Student: The target is a bacterial YdhG-like domain-containing protein: MTAKRAPNSATASKNITKRIQELGDWRGETLAWVRQVIHDADPEIQEEWKWMGTPVWSHDGGVCTGESYKQVVKLTFFRGASLQDPRKLFNSSLEGNTRRAIDIRAGEKLNEAAFKKLIRAAVAANSAATRASTSGGRSGRRSPT

The starting minibinder has 63 residues: QLAKKEAKAKALAKKVLAKRKKDGLAADPNEDGDTYADKLWKYLVKNGDDIDEFLSYQGDWVQ

A model of the two together, with the target as the first chain:
Amino acid sequence: MTAKRAPNSATASKNITKRIQELGDWRGETLAWVRQVIHDADPEIQEEWKWMGTPVWSHDGGVCTGESYKQVVKLTFFRGASLQDPRKLFNSSLEGNTRRAIDIRAGEKLNEAAFKKLIRAAVAANSAATRASTSGGRSGRRSPT
Amino acid sequence: QLAKKEAKAKALAKKVLAKRKKDGLAADPNEDGDTYADKLWKYLVKNGDDIDEFLSYQGDWVQ
């Protein structure tokens, strides 16, 4: 599978598992938990391994990344600026035009239910954009000048 | 246009590799930045739709 087909989730999943194992500390535990909760929120979620090293979760487009840094696990939501976030899970990249992020530090826990709602909202936003793009894509190319 | 994107992508790739090495995530901790940048550019060209996404995403975080 390539860019025009469904992502090759099996290879990406192996890479994510390896990253979790190689981290071997609270970041690996956090990333494993995040991965499980994302899957629980959306059993159809696809895993990608982008840019030779970035875990990405996608459904009708990118939902979020899962980067591991020395002091944080950072989840960047590609459409974060357009999502309702009543529990204020987004705590980083708050000035971004489209993206928002959740920085998770050692010992911190996300509200699981709120996180699932964010995942589902991001998927819904992707699906809405895909429907608009499918209709507008043909119309966009064929719109009256 | 593509040459400009190549230069930006390779510069960002070197910063990404440096960041991953600092955070203990590089697959090969001794990998040369220029070699990595070339591999990443080949990856981006092969997966064409990723070029602009990479530049936007990585430019925001690694800059």

Where do they meet?

Tutor: The binder's three helices face a site that includes the target's loop residues Trp51, Met52, Tyr69 and Arg99, and its strand residues Lys50, Thr65, Glu67 and Ser68. All structures and binding effects here are computed, not measured.

Student: True or false: the binder mutations p.Arg20Tyr/p.Tyr57Asn strengthen binding.

Tutor: False; predicted binding gets far weaker. Originally, Arg20 in helix 1 hydrogen-bonds to target Met52, Gly53 and Thr54, and Tyr57 in helix 3 to target Thr65 and Glu67. The variant has no reliable placement, and either mutation could be responsible.

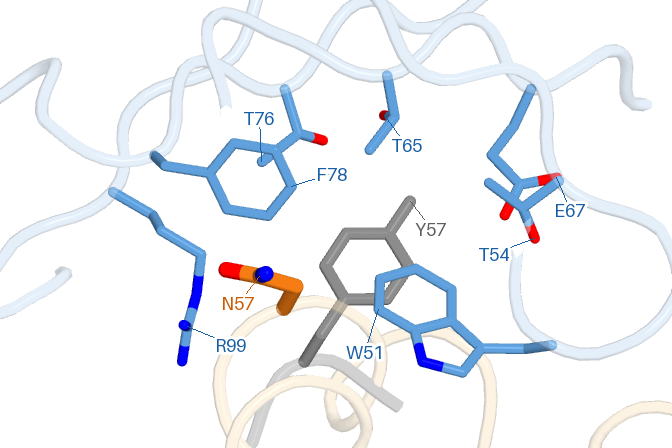
Binder p.Tyr57Asn on the earlier pose near target Thr65 and Glu67, with the old side chain gray, the new orange and target residues blue. Throughout, dashed lines are the polar contacts of just the one model drawn; the description keeps to bonds found in a majority of the models.

Student: After p.Leu40Lys/p.Asp50Arg, does the binder attach better?

Tutor: No, it is predicted to attach far less well. Leu40 in helix 2 lies against target Trp51 and Met52, and loop residue Asp50 pairs with target Lys50. Positive charges plausibly suit neither spot, though the new arrangement is uncertain.

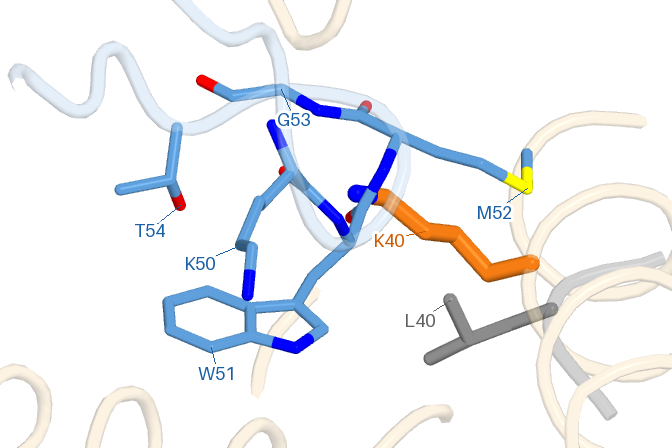
Binder p.Leu40Lys on the earlier pose, near target Trp51 and Met52.

Student: Does p.Leu25Tyr/p.Asp60Glu bind more tightly than the running best?

Tutor: Yes, more tightly in the prediction, and both mutations carry forward. In a binder loop, Leu25 touches target Arg19, Leu23 and Ser68; Tyr25 instead meets target Glu67 and Tyr69 and hydrogen-bonds to the Gly53 backbone. Binder Gly24 and Ala26 gain backbone bonds to target Lys70 and Ser68. Glu60 in helix 3 keeps the salt bridge to target Arg99. This step cannot apportion the credit.

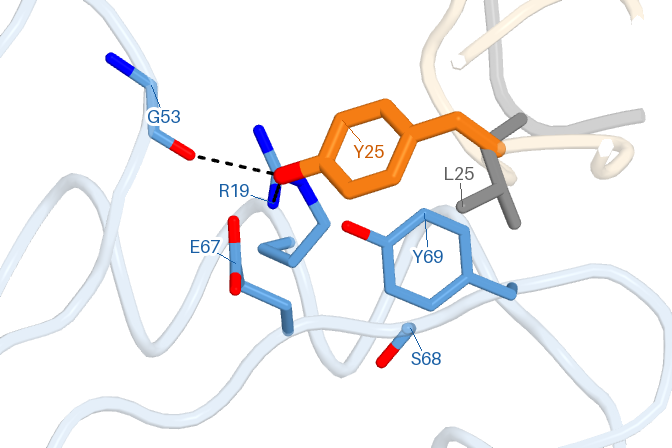
Binder p.Leu25Tyr on the new pose, near target Gly53, Glu67 and Tyr69.

Student: Would p.Tyr57Ser help or hurt the interaction?

Tutor: Hurt, by prediction. Tyr57 touches target Trp51, Thr76, Phe78 and Arg99 while bonding to Thr65 and Glu67. Serine is probably too short to substitute, and no dependable pose emerges.

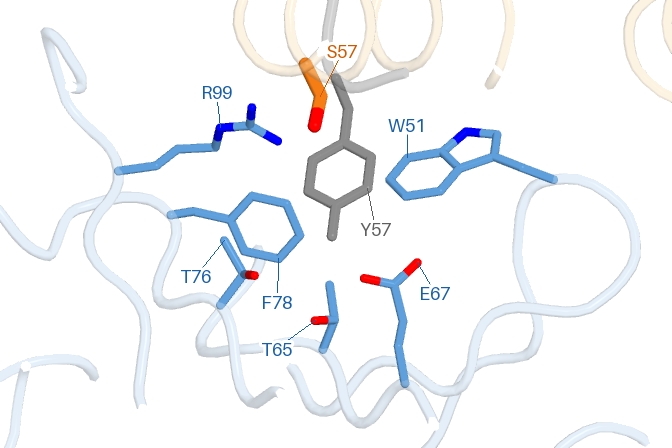
Binder p.Tyr57Ser near target Trp51, Thr65 and Glu67.

Student: What does p.Lys39Val do to the strength of the complex?

Tutor: Weakens it, as modelled. Either residue in helix 2 touches target Met52, but binder Leu44 and Asp49 lose their hold on target Trp51. Branched valine may suit this helix poorly.

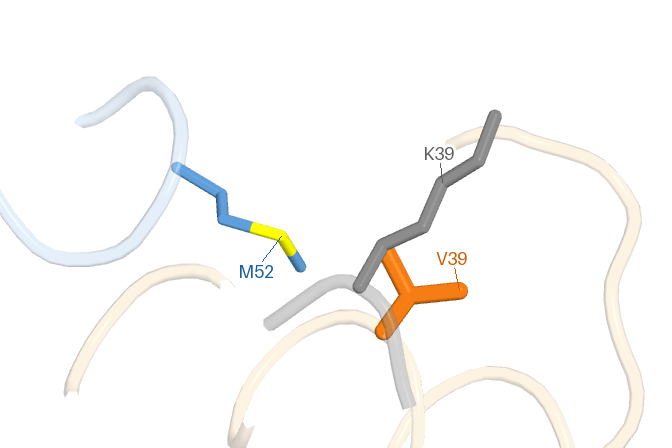
Binder p.Lys39Val beside target Met52.

Student: Does p.Ser56Ala weaken or strengthen binding?

Tutor: It weakens predicted binding. Ser56 in helix 3 hydrogen-bonds to target Arg99, whereas alanine, lacking the hydroxyl, finds no lasting partner. Binder Leu44 and Asp49 also release target Trp51, and gains elsewhere apparently fail to compensate.

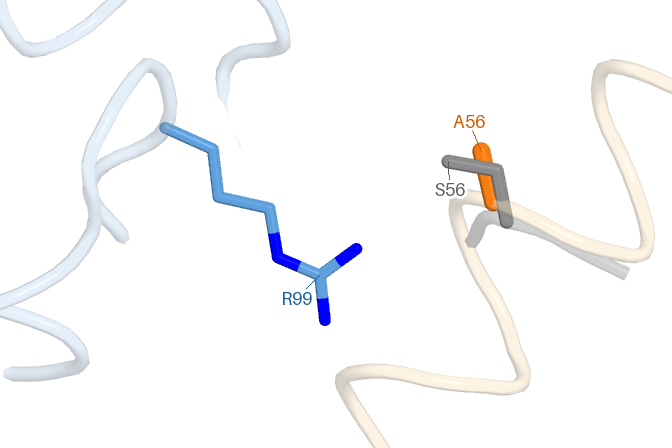
Binder p.Ser56Ala beside target Arg99.

Student: True or false: p.Leu40Val/p.Phe54Tyr strengthens binding.

Tutor: False; computed binding gets weaker. The shorter Val40 loses target Trp51 and only grazes Met52, while Tyr54 in helix 3 still meets that tryptophan. Lost packing is a plausible cause, but neither mutation is isolated.

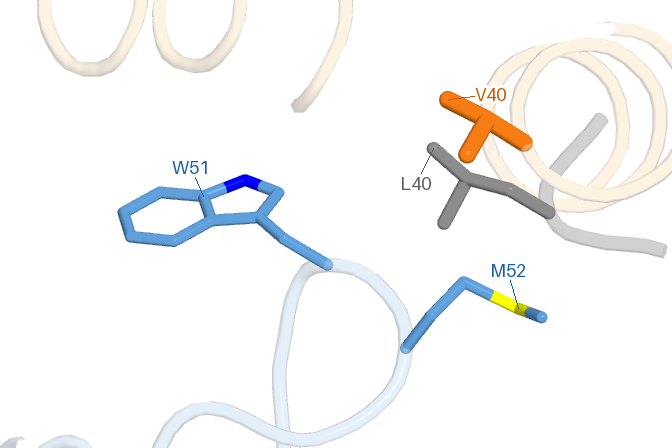
Binder p.Leu40Val near target Trp51 and Met52.

Student: Could you say whether the binder attaches better after p.Phe54Met?

Tutor: Yes, far better in the prediction, making this the running best. Both side chains rest against target Trp51, so the contacts don't explain the gain. Flexible methionine might fit around the indole ring more easily.

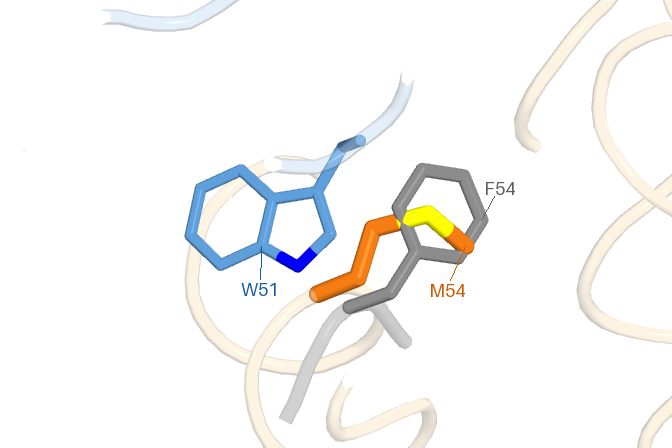
Binder p.Phe54Met beside target Trp51.

Student: Does p.Asp50His/p.Glu53Ile bind more tightly than the running best?

Tutor: No, far less tightly, as modelled. Asp50 by now only brushes target Trp51, whereas Glu53 in helix 3 lies against it and salt-bridges target Lys50. Losing that charge pair may matter, but the mutations come together and the pose is uncertain.

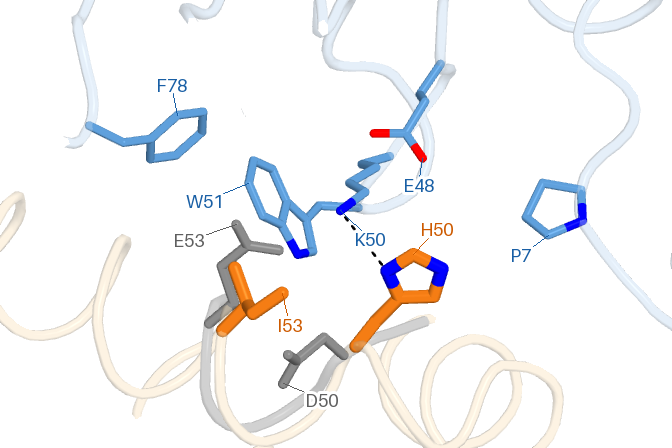
Binder p.Asp50His/p.Glu53Ile near target Lys50 and Trp51.

Student: Would p.Lys39Leu help or hurt?

Tutor: It is predicted to hurt greatly. Lys39 leans on target Met52, and the variant cannot be placed confidently. Since valine also loses, lysine's long reach or charge may matter more than added hydrophobicity.

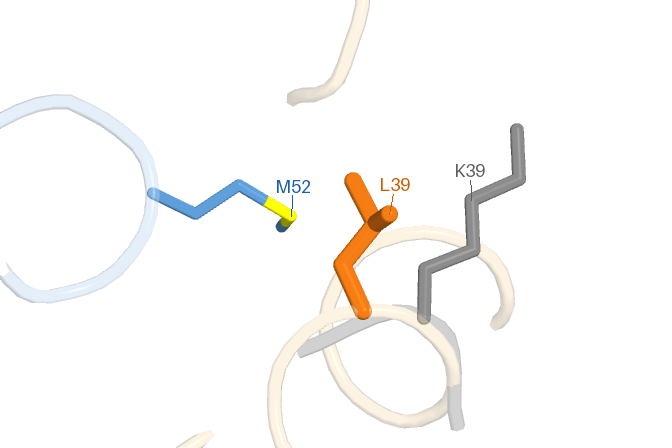
Binder p.Lys39Leu on the earlier pose, beside target Met52.

Student: With Met54 in the binder, what does p.Ser56Ala do to the complex?

Tutor: Weakens it greatly, by prediction. The hydrogen bond to target Arg99 gives way to a glancing touch, and binder Leu44 again leaves target Trp51. The hydroxyl seems useful in both backgrounds.

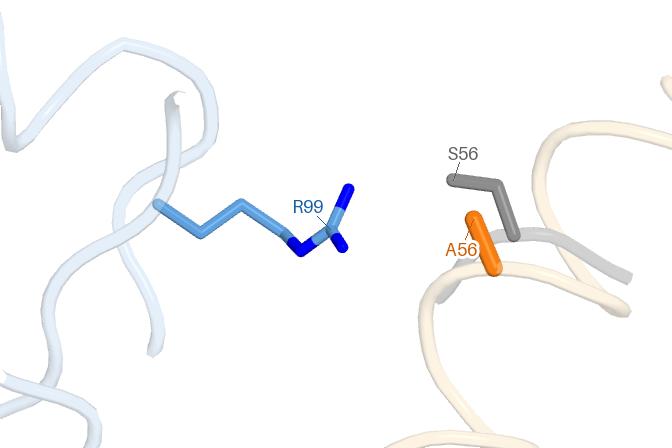
Binder p.Ser56Ala beside target Arg99.

Student: Does p.Asp28Asn weaken or strengthen binding?

Tutor: It strengthens computed binding and joins the running best. Neither residue at this loop position contacts the target consistently, so any benefit of removing the charge is presumably indirect.

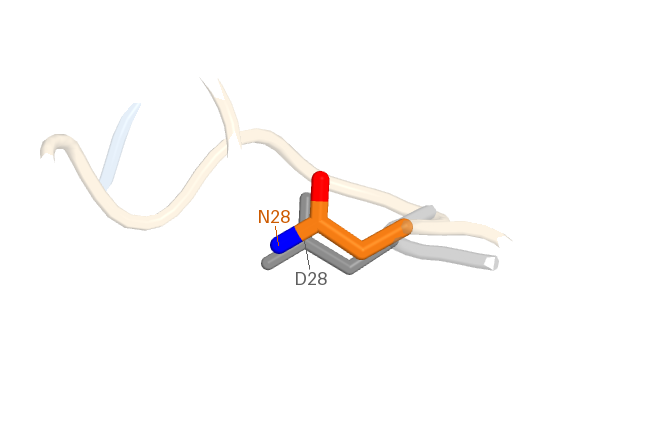
Binder p.Asp28Asn, with no target residue close enough to draw.

Student: True or false: p.Tyr25Asp/p.Ser56Asp strengthens binding.

Tutor: False; predicted binding gets far weaker. Asp56 gains a salt bridge to target Arg99, but Asp25 gives up tyrosine's contacts and merely skims target Ser68. The flanking backbone bonds vanish too, and these losses may outweigh the new bridge.

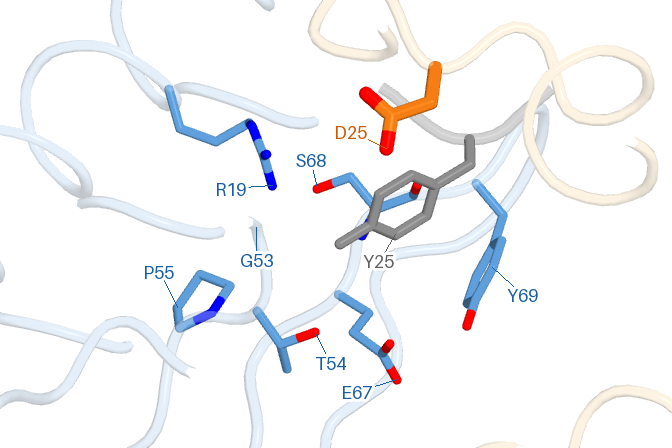
Binder p.Tyr25Asp near target Gly53, Glu67 and Ser68.

Student: After p.Tyr25Trp/p.Glu60Gln, does the binder attach better?

Tutor: No, far less well, as modelled. Tryptophan lacks the hydroxyl of Tyr25, which bonds to target Gly53, and neutral glutamine cannot salt-bridge target Arg99. Without a trustworthy pose, either explanation is tentative.

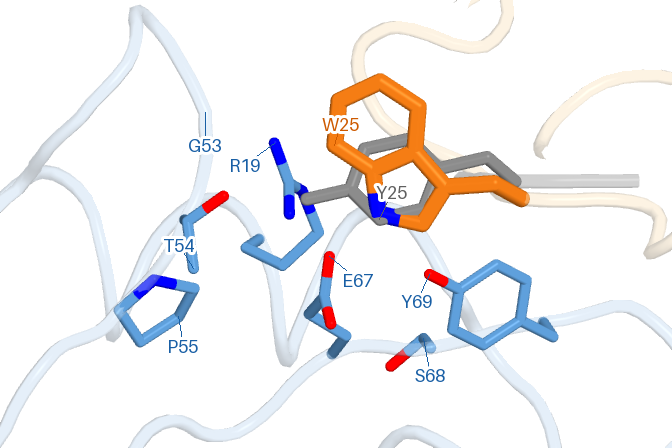
Binder p.Tyr25Trp near target Gly53, Glu67 and Tyr69.

Student: Does p.Trp61Tyr bind more tightly than the running best?

Tutor: No, it is expected to bind far less tightly. Trp61 in helix 3 touches target Tyr69, and tyrosine adds target Glu67. However, binder Tyr25 loses both those partners and Gly24 loses its bond to target Lys70, suggesting that Trp61 helps seat the loop.

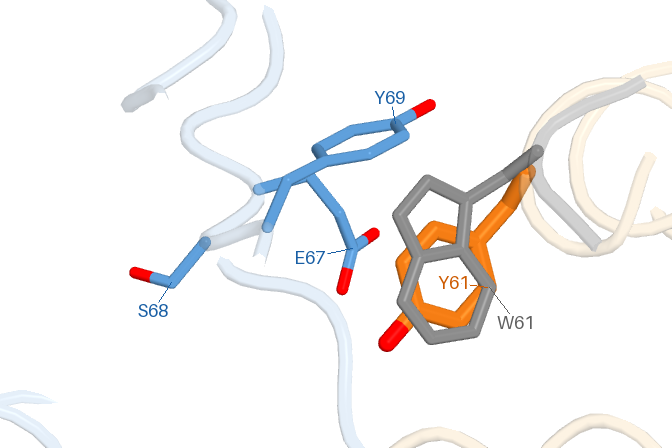
Binder p.Trp61Tyr on the new pose, near target Glu67 and Tyr69.

Student: Would p.Tyr25Leu/p.Met54Phe help or hurt?

Tutor: Hurt greatly, in the prediction. Phe54 still meets target Trp51, but Leu25 trades tyrosine's contacts for target Ser68, and the flanking backbone bonds disappear. Both reversions may contribute.

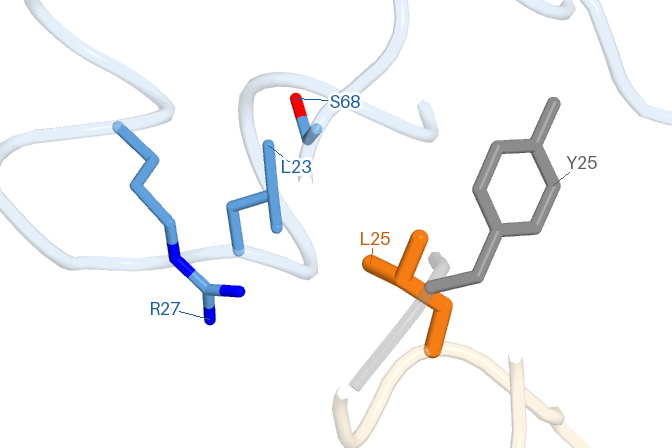
Binder p.Tyr25Leu on the new pose, near target Leu23, Arg27 and Ser68.

Student: What does p.Tyr25Trp alone do to the complex?

Tutor: Weakens it greatly, as computed, even with binder Glu60 intact. No convincing pose emerges; the larger ring may not fit where tyrosine meets target Gly53, Glu67 and Tyr69.

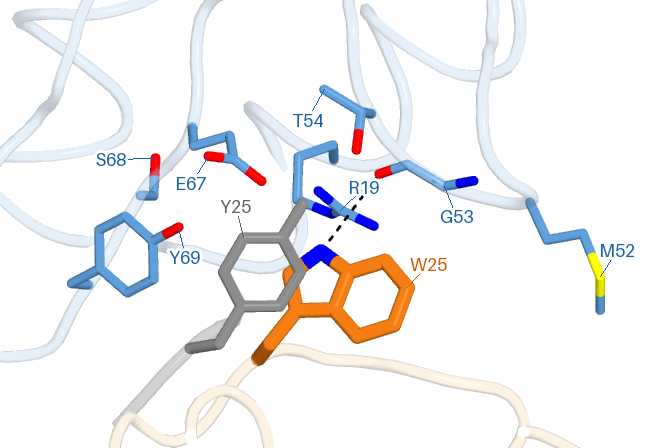
Binder p.Tyr25Trp near target Gly53, Glu67 and Tyr69.

Student: Does p.Tyr25Phe weaken or strengthen binding?

Tutor: It weakens predicted binding. Phenylalanine keeps target Tyr69 and picks up Arg19, but loses target Glu67 and the Gly53 hydrogen bond. Only the hydroxyl differs, so it probably anchors the ring.

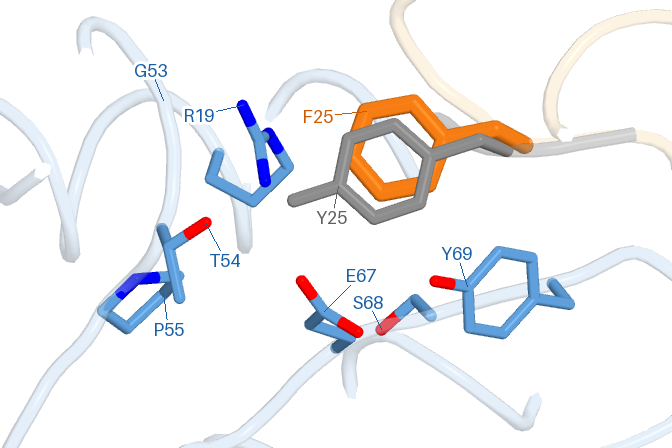
Binder p.Tyr25Phe near target Arg19, Gly53 and Tyr69.

Student: Which design is best overall?

Tutor: The one carrying p.Leu25Tyr/p.Asp28Asn/p.Phe54Met/p.Asp60Glu, predicted to bind far better than the start: QLAKKEAKAKALAKKVLAKRKKDGYAANPNEDGDTYADKLWKYLVKNGDDIDEMLSYQGEWVQ

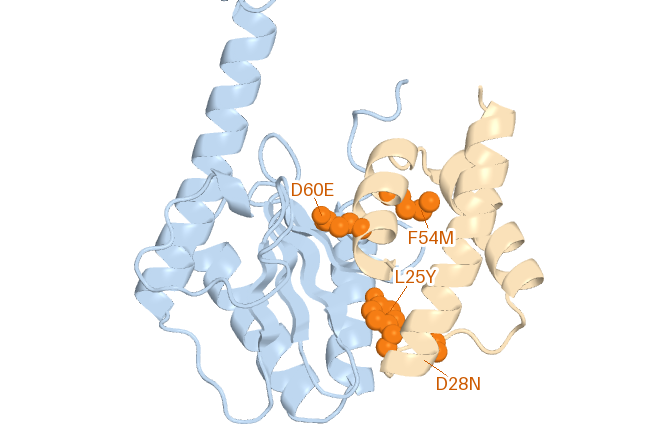
The final complex, with the target pale blue, the binder pale orange and side chains differing from the start as orange spheres.

Student: What does this target want from a binder?

Tutor: The predictions favor surrounding target Trp51 and Met52 with binder Leu40, Tyr43, Leu44, a flexible Met54 and the long Lys39. They favor tyrosines that both pack and hydrogen-bond at binder positions 25 and 57, with Trp61 against target Tyr69 and the loop backbone bonded to target Ser68 and Lys70.

The best design also matches the target's charges: binder Arg20 meets target Glu67, binder Glu53 meets target Lys50, and binder Ser56 and Glu60 meet target Arg99. Away from the interface, the predictions prefer asparagine to aspartate at binder position 28.

They disfavor removing the binder's hydroxyls at 25 or 56, enlarging the ring at 25, shrinking 57 or 61, and putting valine or leucine at 39.